Side-chain edits in a nanobody directed at a fruit fly thioredoxin

The target is thioredoxin from Drosophila navojoa, a member of a family of small proteins that reduce disulfide bonds.

Target sequence: MVYTVTDTNDFKTQLTNAGDKLVVVDFFATWCGPCKMIAPKLEELAQQYSEKIVVIKVDVDECEDIAMEYNVSSMPTFLFIKNSAKLEEFAGANATKLAETIQKLI

The binder is a nanobody, a single antibody domain whose framework carries three variable loops, CDR1, CDR2 and CDR3.

Starting nanobody sequence: QVQLQESGGGLVQPGGSLRLSCAASGRLSSNTYMSWFRQAPGKEREFVAVAMWSGGGKFYADSVQGRFTVSRDDAKNTVYLQMNSLKPEDTAVYYCAIRDKASRDREFFYWGQGTQVTVSA

Co-folded model of the target and the binder:
């Protein structure tokens, strides 16, 4: 299940509630074409790995402060977090890299 | 009733630079996003860069990250796009676009008429 956070406190709560699961963070905007194109694949992966990952989305229009905290200036950007520690990040709508990174880090 | 006028396009060699300008006339809110899109022949219009309201964040399409810089001069109601290290694939009509952050319908942008950028040897 893909969840869109509402603010910074919600984001921190989601990281804590994930426990030992891999958290995949998708920084997006509704005016970003590539962000829209990769969204179905992200949903598919969230369902496929539902027992091992938590997928959350950050809308930069609503949550600019989160994007600035992580120095995100390109969209889409994917952040990979486990136990509240960042493991990897990359930018671009690369469905193959997204799937491979999840498989590596779970 | 905002009117947008782009300028600064032209023909440039690969590796060259251009600076686009877009002046808005009319009344703008302090929450106005000022942005650049582009459309290459036979392709859909795509996002390039945005400067979110005054003091807000700047965001770029991945394809231009590190090469293009968006900036704004709120006193002049003007947004700029500095384009460095230009490549043939950057060839397109570049459009200035603005919208109010408070608008719940993010599909409603006010658009300029566009300025042609051609990157060719």
């Amino acid at each position: 299940m893909v969840y869109t956070v509402t603010d910074t406190n919600d984001f921190k709560t989601q990281l804590t509630n994930a426990g030992d699961k891999l958290v995949v963070v998708d920084f997006f905007a509704t005016w970003c074409g590539p962000c829209k194109m990769i969204a179905p694949k992200l949903e598919e992966l969230a369902q496929q790995y539902s027992e091992k990952i938590v997928v959350i989305k950050v809308d930069v229009d609503e949550c600019e402060d989160i994007a600035m905290e992580y120095n995100v200036s390109s969209m889409p950007t994917f952040l990979f977090i486990k136990n509240s520690a960042k493991l990897e990040e990359f930018a671009g709508a690369n469905a193959t890299k997204l799937a491979e990174t999840i498989q590596k880090l779970i | 009733q905002v009117q947008l006028q782009e300028s600064g396009g032209g023909l440039v060699q690969p590796g060259g630079s251009l600076r686009l300008s877009c002046a808005a006339s009319g009344r703008l809110s302090s929450n106005t996003y000022m942005s650049w899109f582009r459309q290459a022949p036979g392709k859909e219009r795509e996002f390039v860069a945005v400067a979110m309201w005054s003091g807000g964040g700047k965001f770029y399409a991945d394809s231009v990250q590190g090469r293009f810089t968006v900036s704004r001069d709120d006193a002049k109601n003007t947004v700029y796009l500095q384009m460095n290290s230009l490549k043939p694939e950057d060839t397109a009509v570049y459009y200035c676009a603005i919208r109010d952050k408070a608008s719940r319908d993010r599909e409603f942008f006010y658009w300029g008429q566009g300025t042609q950028v051609t990157v060719s040897a």

The site includes the target's exposed Trp31, the acidic Asp61, Glu62 and Glu64, helical Ala67 and Met68, and a loop running from Val72 to Met75. Numbering is sequential along each chain and follows no antibody scheme. All structures and binding outcomes here are computed, not measured. Each mutant is made from, and compared with, the best nanobody so far, called the reference.

1. Tyr33 in CDR1, which hydrogen-bonds to the target's Asp61, is changed to Trp. Predicted binding stays about the same, and the starting design remains the reference. The indole rests against Asp61 without the hydrogen bond, suggesting that this bond contributes little.

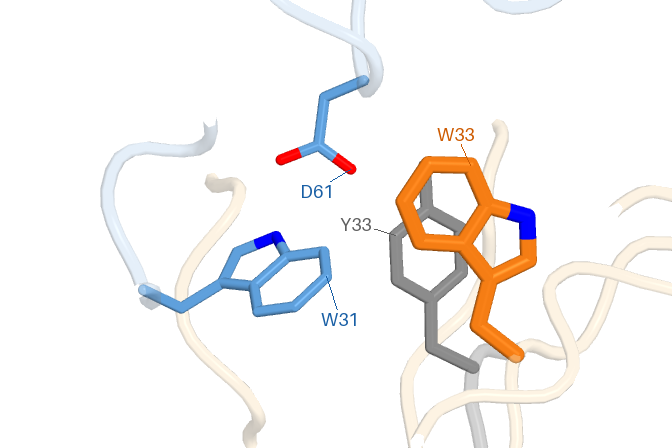
Tyr33 to Trp near the target's Trp31 and Asp61, with the old side chain in gray, the new one in orange and target residues in blue. These views use one predicted model apiece and draw its polar contacts as dashes; only those that persist from model to model count as bonds in the text.

2. The edit is Gly57 to Ser in CDR2, where glycine hydrogen-bonds to the target's Glu64 through its backbone. It is predicted to improve binding and enters the reference. Serine keeps that bond, adds one from its side chain and lies against Glu64. A small hydroxyl suits a nearby carboxylate, and this apparently outweighs the loss of a salt bridge between the nanobody's Arg106 and the target's Asp61.

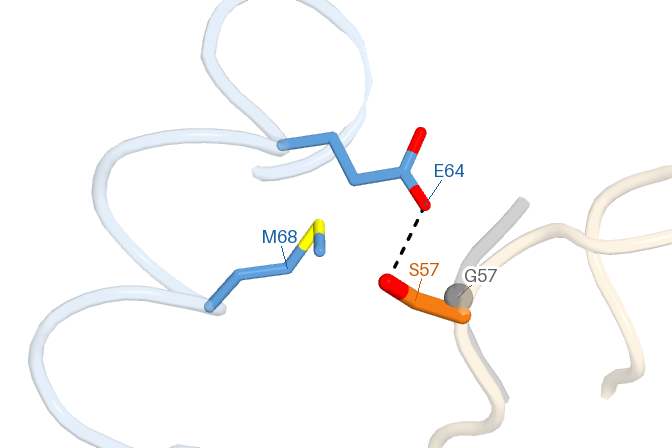
Gly57 to Ser, shown with the target's Glu64 and Met68.

3. Met52 in CDR2 lies across the target's Asp61 and Glu64, and is changed to Arg. The substitution is predicted to impair binding and is not kept. Arginine forms a salt bridge with Glu64 but leaves Asp61. Despite the complementary charge, it may cost more to shed water from arginine here than the ion pair repays.

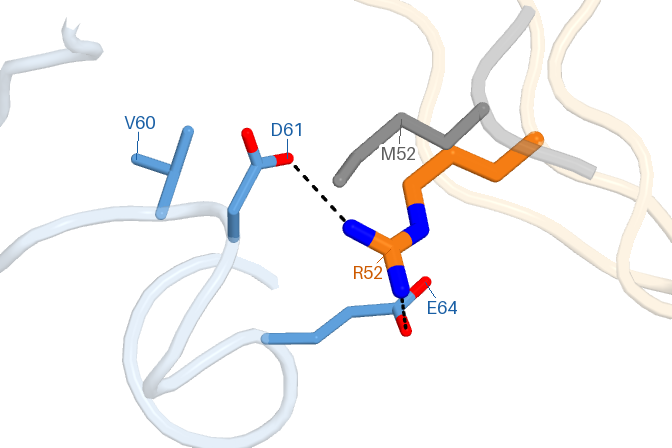
Met52 to Arg beside the target's Val60, Asp61 and Glu64.

4. Tyr33 to Trp is tried on the reference containing Ser57, where the tyrosine both touches and hydrogen-bonds to the target's Asp61. No appreciable change in binding is predicted, so Tyr33 stays. This time tryptophan makes a hydrogen bond to Asp61, but with or without it the two aromatic residues perform alike.

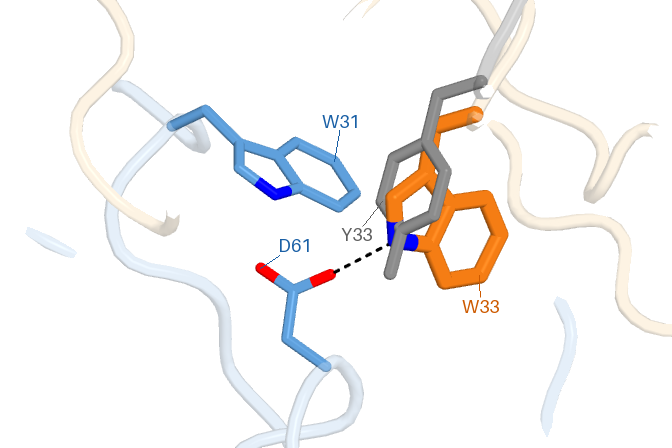
Tyr33 to Trp in the Ser57 background, with the target's Trp31 and Asp61.

5. The same Tyr33, with its contacts to the target's Asp61, is changed to Val. Binding is predicted to improve, and this mutant becomes the reference. Valine has no persistent contact with the target, but the nanobody's Lys101 in CDR3 gains a salt bridge with the target's Glu64. Removing the ring may give CDR3 room to settle against the acidic patch.

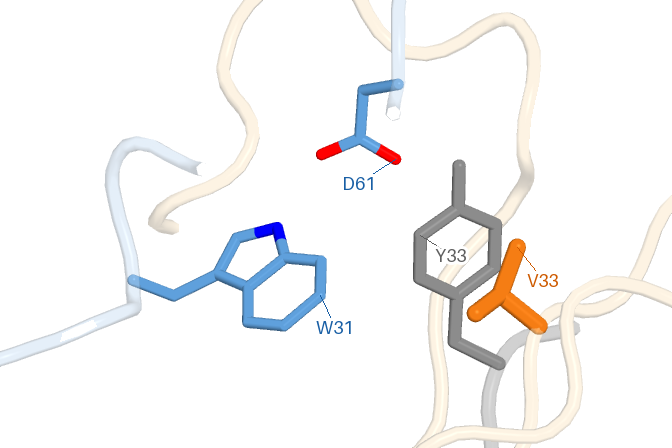
Tyr33 to Val, drawn with the target's Trp31 and Asp61.

6. Two edits come together, Phe59 to His in CDR2 and Lys101 to His in CDR3. Phe59 sits among the target's Val60, Ala67, Val72, Ser73 and Met75, while Lys101 pairs with Glu64. The combination is predicted to impair binding severely and is discarded. The mutant cannot be placed reliably on the target, so its contacts are unknown. Histidine is more polar than phenylalanine and, unlike lysine, mostly uncharged, so either edit could be responsible.

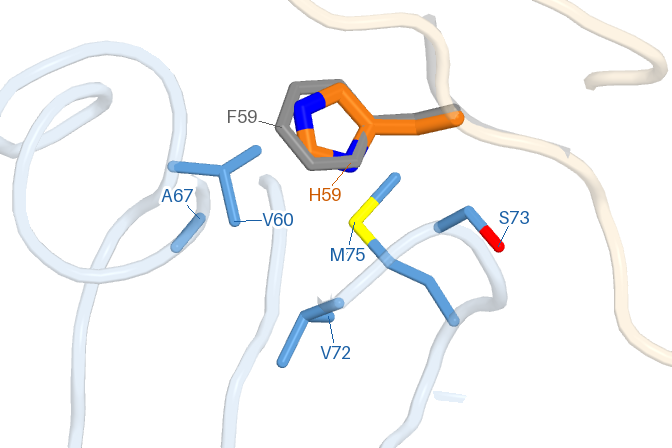
Phe59 to His, with the mutant overlaid on the earlier design's pose beside the target's Val60, Ala67, Val72, Ser73 and Met75.

7. Lys58 in CDR2, which only grazes the target's Val72 and Ser73, is changed to Arg. This leaves predicted binding essentially unaltered, and the reference stands. Arginine just brushes Ser73, as befits a like-for-like exchange at the rim. A new hydrogen bond from the backbone of the nanobody's Arg104 to the target's Thr30 brings no evident benefit.

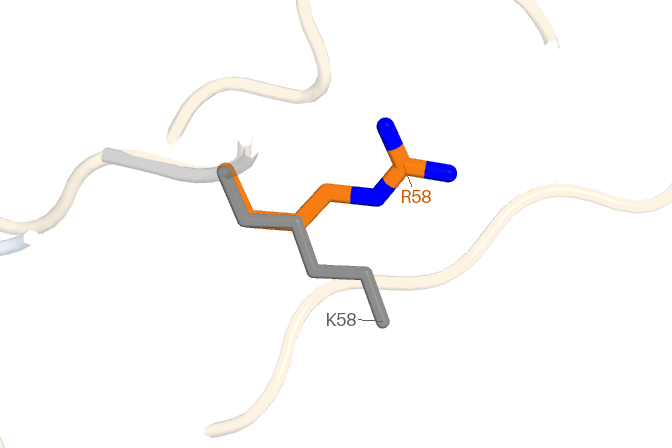
Lys58 to Arg, with no target residue close enough to draw.

8. Ser57 touches the target's Glu64 and hydrogen-bonds to it through both backbone and side chain; the edit is Ser57 to Asn. The mutant is predicted to bind about as well as the reference, which retains serine. Asparagine bonds to the backbone of Glu64 and reaches the target's Met68. The position seems to accept more than one small polar side chain.

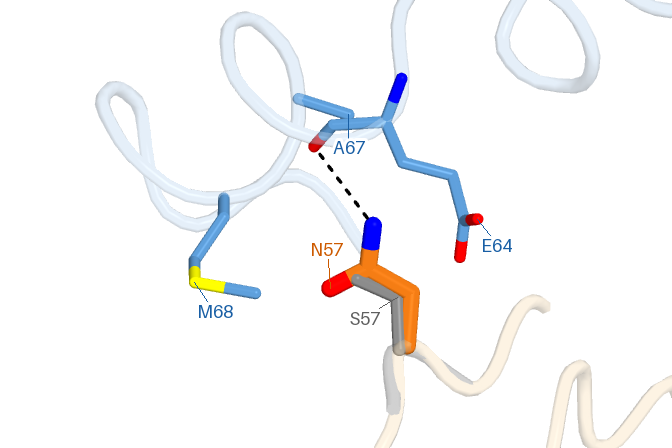
Ser57 to Asn next to the target's Glu64, Ala67 and Met68.

9. Val50 in CDR2 rests on the target's Trp31 and is changed to Ile. An improvement in binding is predicted, and Ile50 is carried forward. The partner is still Trp31. Isoleucine keeps valine's branched shape and adds a carbon, which probably fills the space against the indole more completely.

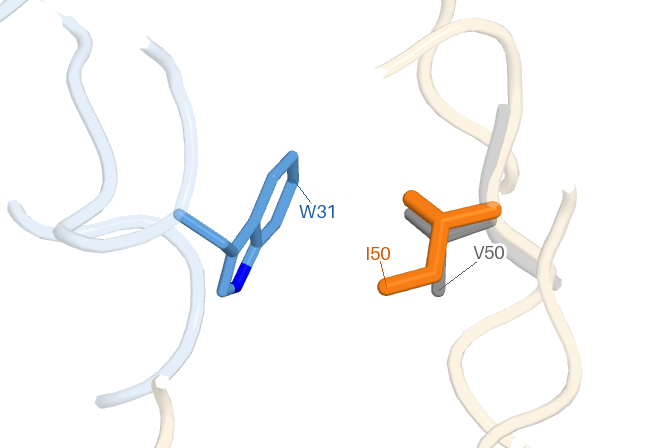
Val50 to Ile against the target's Trp31.

10. Arg106 in CDR3, which leans on the target's Asp61 and forms a salt bridge with Glu62, is changed to Lys. The edit is predicted to improve binding and joins the reference. Lysine keeps the positive charge and the contact with Asp61 but loses the bridge to Glu62. These contacts do not explain the gain.

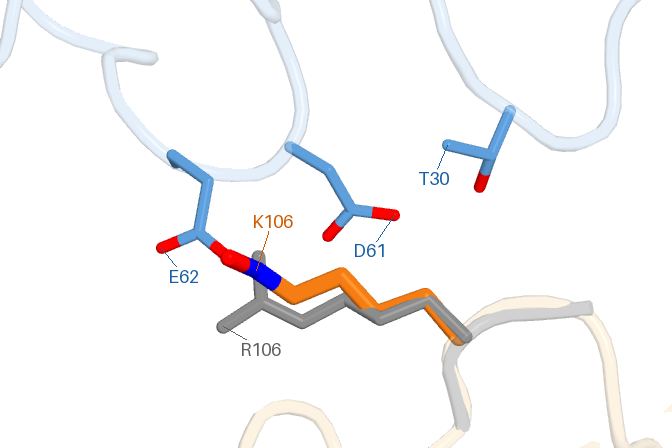
Arg106 to Lys, shown with the target's Thr30, Asp61 and Glu62.

11. Val33, which has no lasting contact with the target, is changed back to Tyr. The reversal is predicted to impair binding, so valine is retained. Tyrosine recovers its hydrogen bond to the target's Asp61, but the nanobody's Lys101 loses its salt bridge with Glu64, and its Phe59 loses contact with the target's Trp31. This mirrors mutant 5 and supports the idea that a ring here hinders better contacts elsewhere.

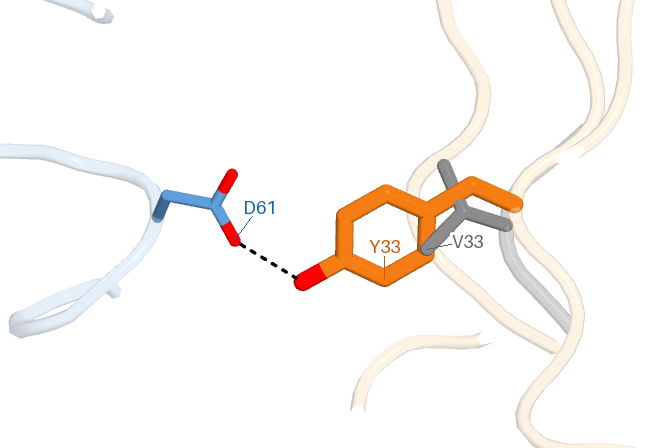
Val33 to Tyr beside the target's Asp61.

12. Ala102 in CDR3 makes no regular contact with the target and is changed to Asp. Predicted binding hardly moves, and the edit is set aside. Aspartate also stays clear of the target, which may be why an acidic site tolerates it. The nanobody's Lys106 gains a salt bridge with the target's Asp61, to no apparent advantage.

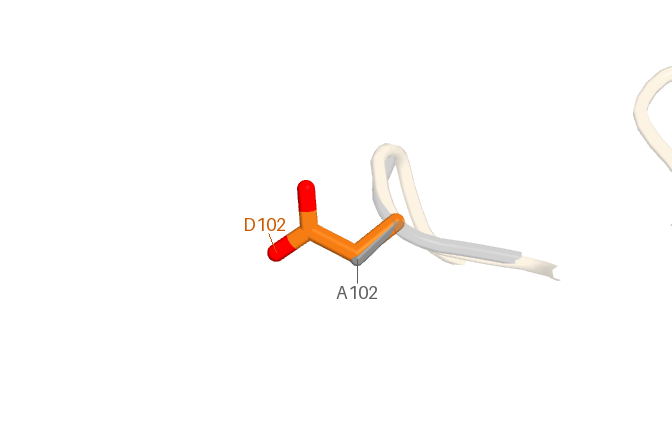
Ala102 to Asp, with no target residue near enough to show.

13. Phe108, another CDR3 residue with no sustained target contact, is changed to Lys. The prediction is for much the same binding, and the reference keeps phenylalanine. Lysine finds no partner either, so added positive charge seems to offer little by itself.

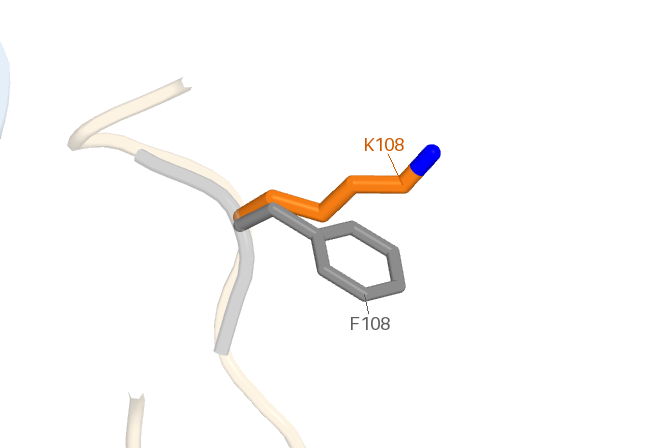
Phe108 to Lys, with no target residue in drawing range.

14. The nanobody's Asn31 to Asp, in CDR1, is combined with Lys58 to Arg. Asn31 does not engage the target, and Lys58 skims the target's Val72 and Ser73. Together they are predicted to leave binding about level, and neither is adopted. Aspartate remains out of contact and arginine skims the same pair, consistent with both positions being peripheral.

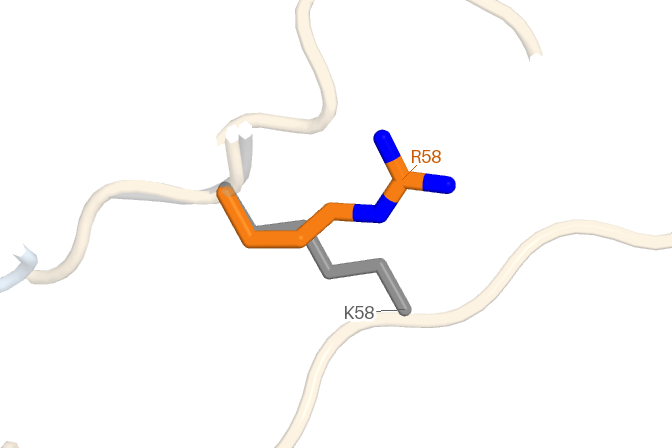
Lys58 to Arg in the double mutant, with no target residue close enough to draw.

15. Thr32 in CDR1, which has no consistent contact with the target, is changed to Tyr. Binding is predicted to be little affected, and threonine stays. Even the much larger side chain makes no lasting contact, which probably accounts for the indifference.

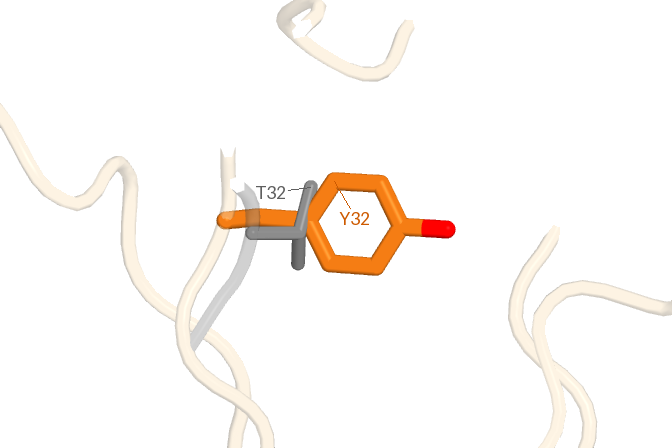
Thr32 to Tyr, with no target residue near enough to appear.

16. Trp53 to Ser in CDR2 is paired with Phe108 to Lys. Trp53 hydrogen-bonds to the target's Glu64, while Phe108 has no stable partner on the target. The pair is predicted to improve binding, and both edits enter the reference. Neither new residue holds a target contact, but the nanobody's framework Phe37 now meets the target's Trp31. Since Lys108 alone is neutral on the same reference in mutant 13, Ser53 is the likelier cause, though the two could cooperate. Removing the bulky indole may let the nanobody seat differently.

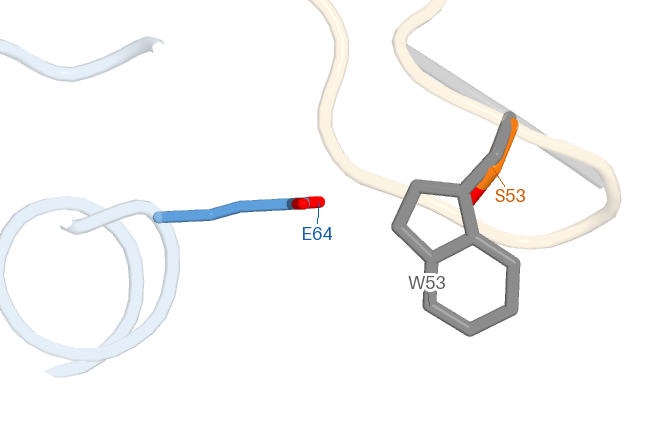
Trp53 to Ser, shown with the target's Glu64.

17. Arg99 in CDR3 forms a salt bridge with the target's Asp61 and is changed to Tyr. This is predicted to impair binding greatly, and arginine is kept. Tyrosine touches and hydrogen-bonds to the target's Trp31 and Asp61, and the nanobody's Met52 reaches the target's Val60. However, the nanobody's Asp62 loses its backbone bond to the target's Met75, while its Lys106 and Glu107 part from the target's Asp61 and Thr30, respectively. The new contacts apparently cannot make up for the lost ion pair and the disturbance around it.

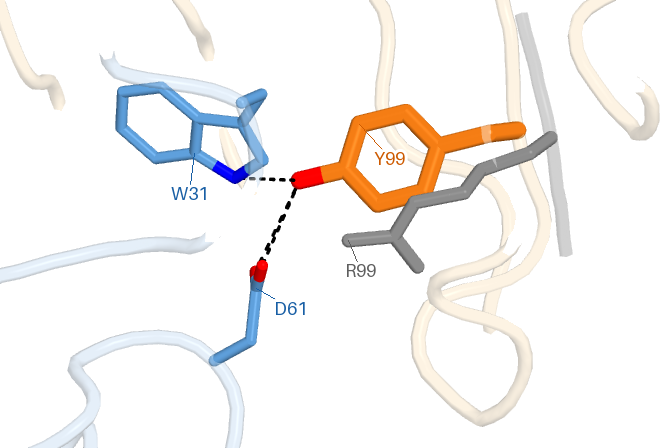
Arg99 to Tyr near the target's Trp31 and Asp61.

18. Met52 to Arg is tried on the current reference, where methionine still lies over the target's Asp61 and Glu64. A large impairment of binding is predicted, and the edit is rejected. Arginine touches both acids and forms salt bridges with both, yet fares poorly, as in mutant 3. The nanobody's Arg99 and Lys101 already pair with these acids in the reference, so another cation may compete with them while being costly to bury.

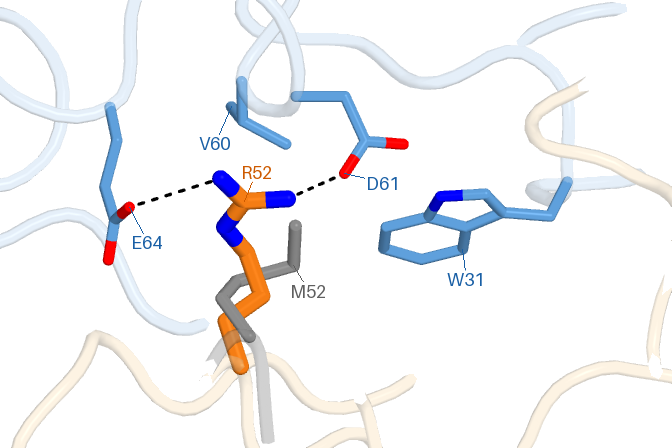
Met52 to Arg among the target's Trp31, Val60, Asp61 and Glu64.

The best design overall is mutant 16, which carries Tyr33 to Val, Val50 to Ile, Trp53 to Ser, Gly57 to Ser, Arg106 to Lys and Phe108 to Lys. It is predicted to bind far better than the starting nanobody, and its interface is modelled with confidence.

Final nanobody sequence: QVQLQESGGGLVQPGGSLRLSCAASGRLSSNTVMSWFRQAPGKEREFVAIAMSSGGSKFYADSVQGRFTVSRDDAKNTVYLQMNSLKPEDTAVYYCAIRDKASRDKEKFYWGQGTQVTVSA

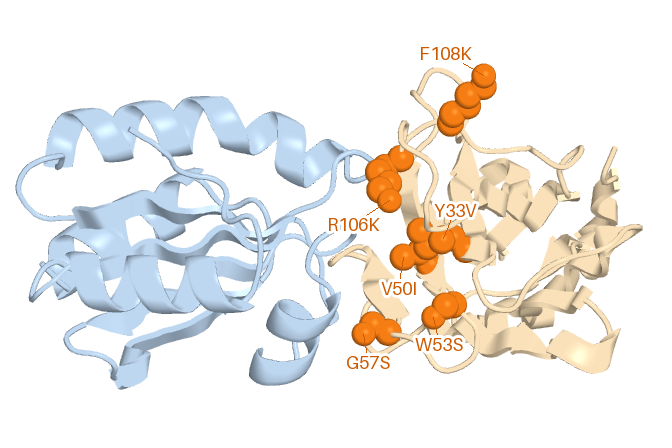
The whole final complex, with the target in pale blue, the nanobody in pale orange and side chains that differ from the start as orange spheres.

The predictions favor a binder that surrounds the target's Trp31 with nonpolar side chains. The nanobody's Phe37, Phe47, Ile50, Phe59 and Phe109 do this, with isoleucine preferred to valine at position 50. Phe59 also covers the patch formed by the target's Val60, Ala67, Val72 and Met75. Alongside it, framework Tyr60, Asp62 and Gln65 hydrogen-bond to the target's Ser73 to Met75 segment, although these three are never edited.

At the target's Asp61 and Glu64, the predictions favor selectively placed charge: the nanobody's Arg99 pairs with Asp61 and its Lys101 with Glu64, while uncharged Met52 lies over both. Binder position 57 suits a small polar residue, Ser or Asn, and position 106 does better with Lys than Arg. Small side chains are favored at 33 and probably at 53, even at the cost of a direct hydrogen bond, whereas the edits tried at 31, 32, 58, 102 and 108 make little difference.

The changes to avoid, by these predictions, are arginine at 52, tyrosine at 99, an aromatic ring at 33, and histidine at 59 and 101 together. An extra salt bridge or hydrogen bond is no guarantee of better predicted binding, and each edit is best judged by what happens across the whole interface.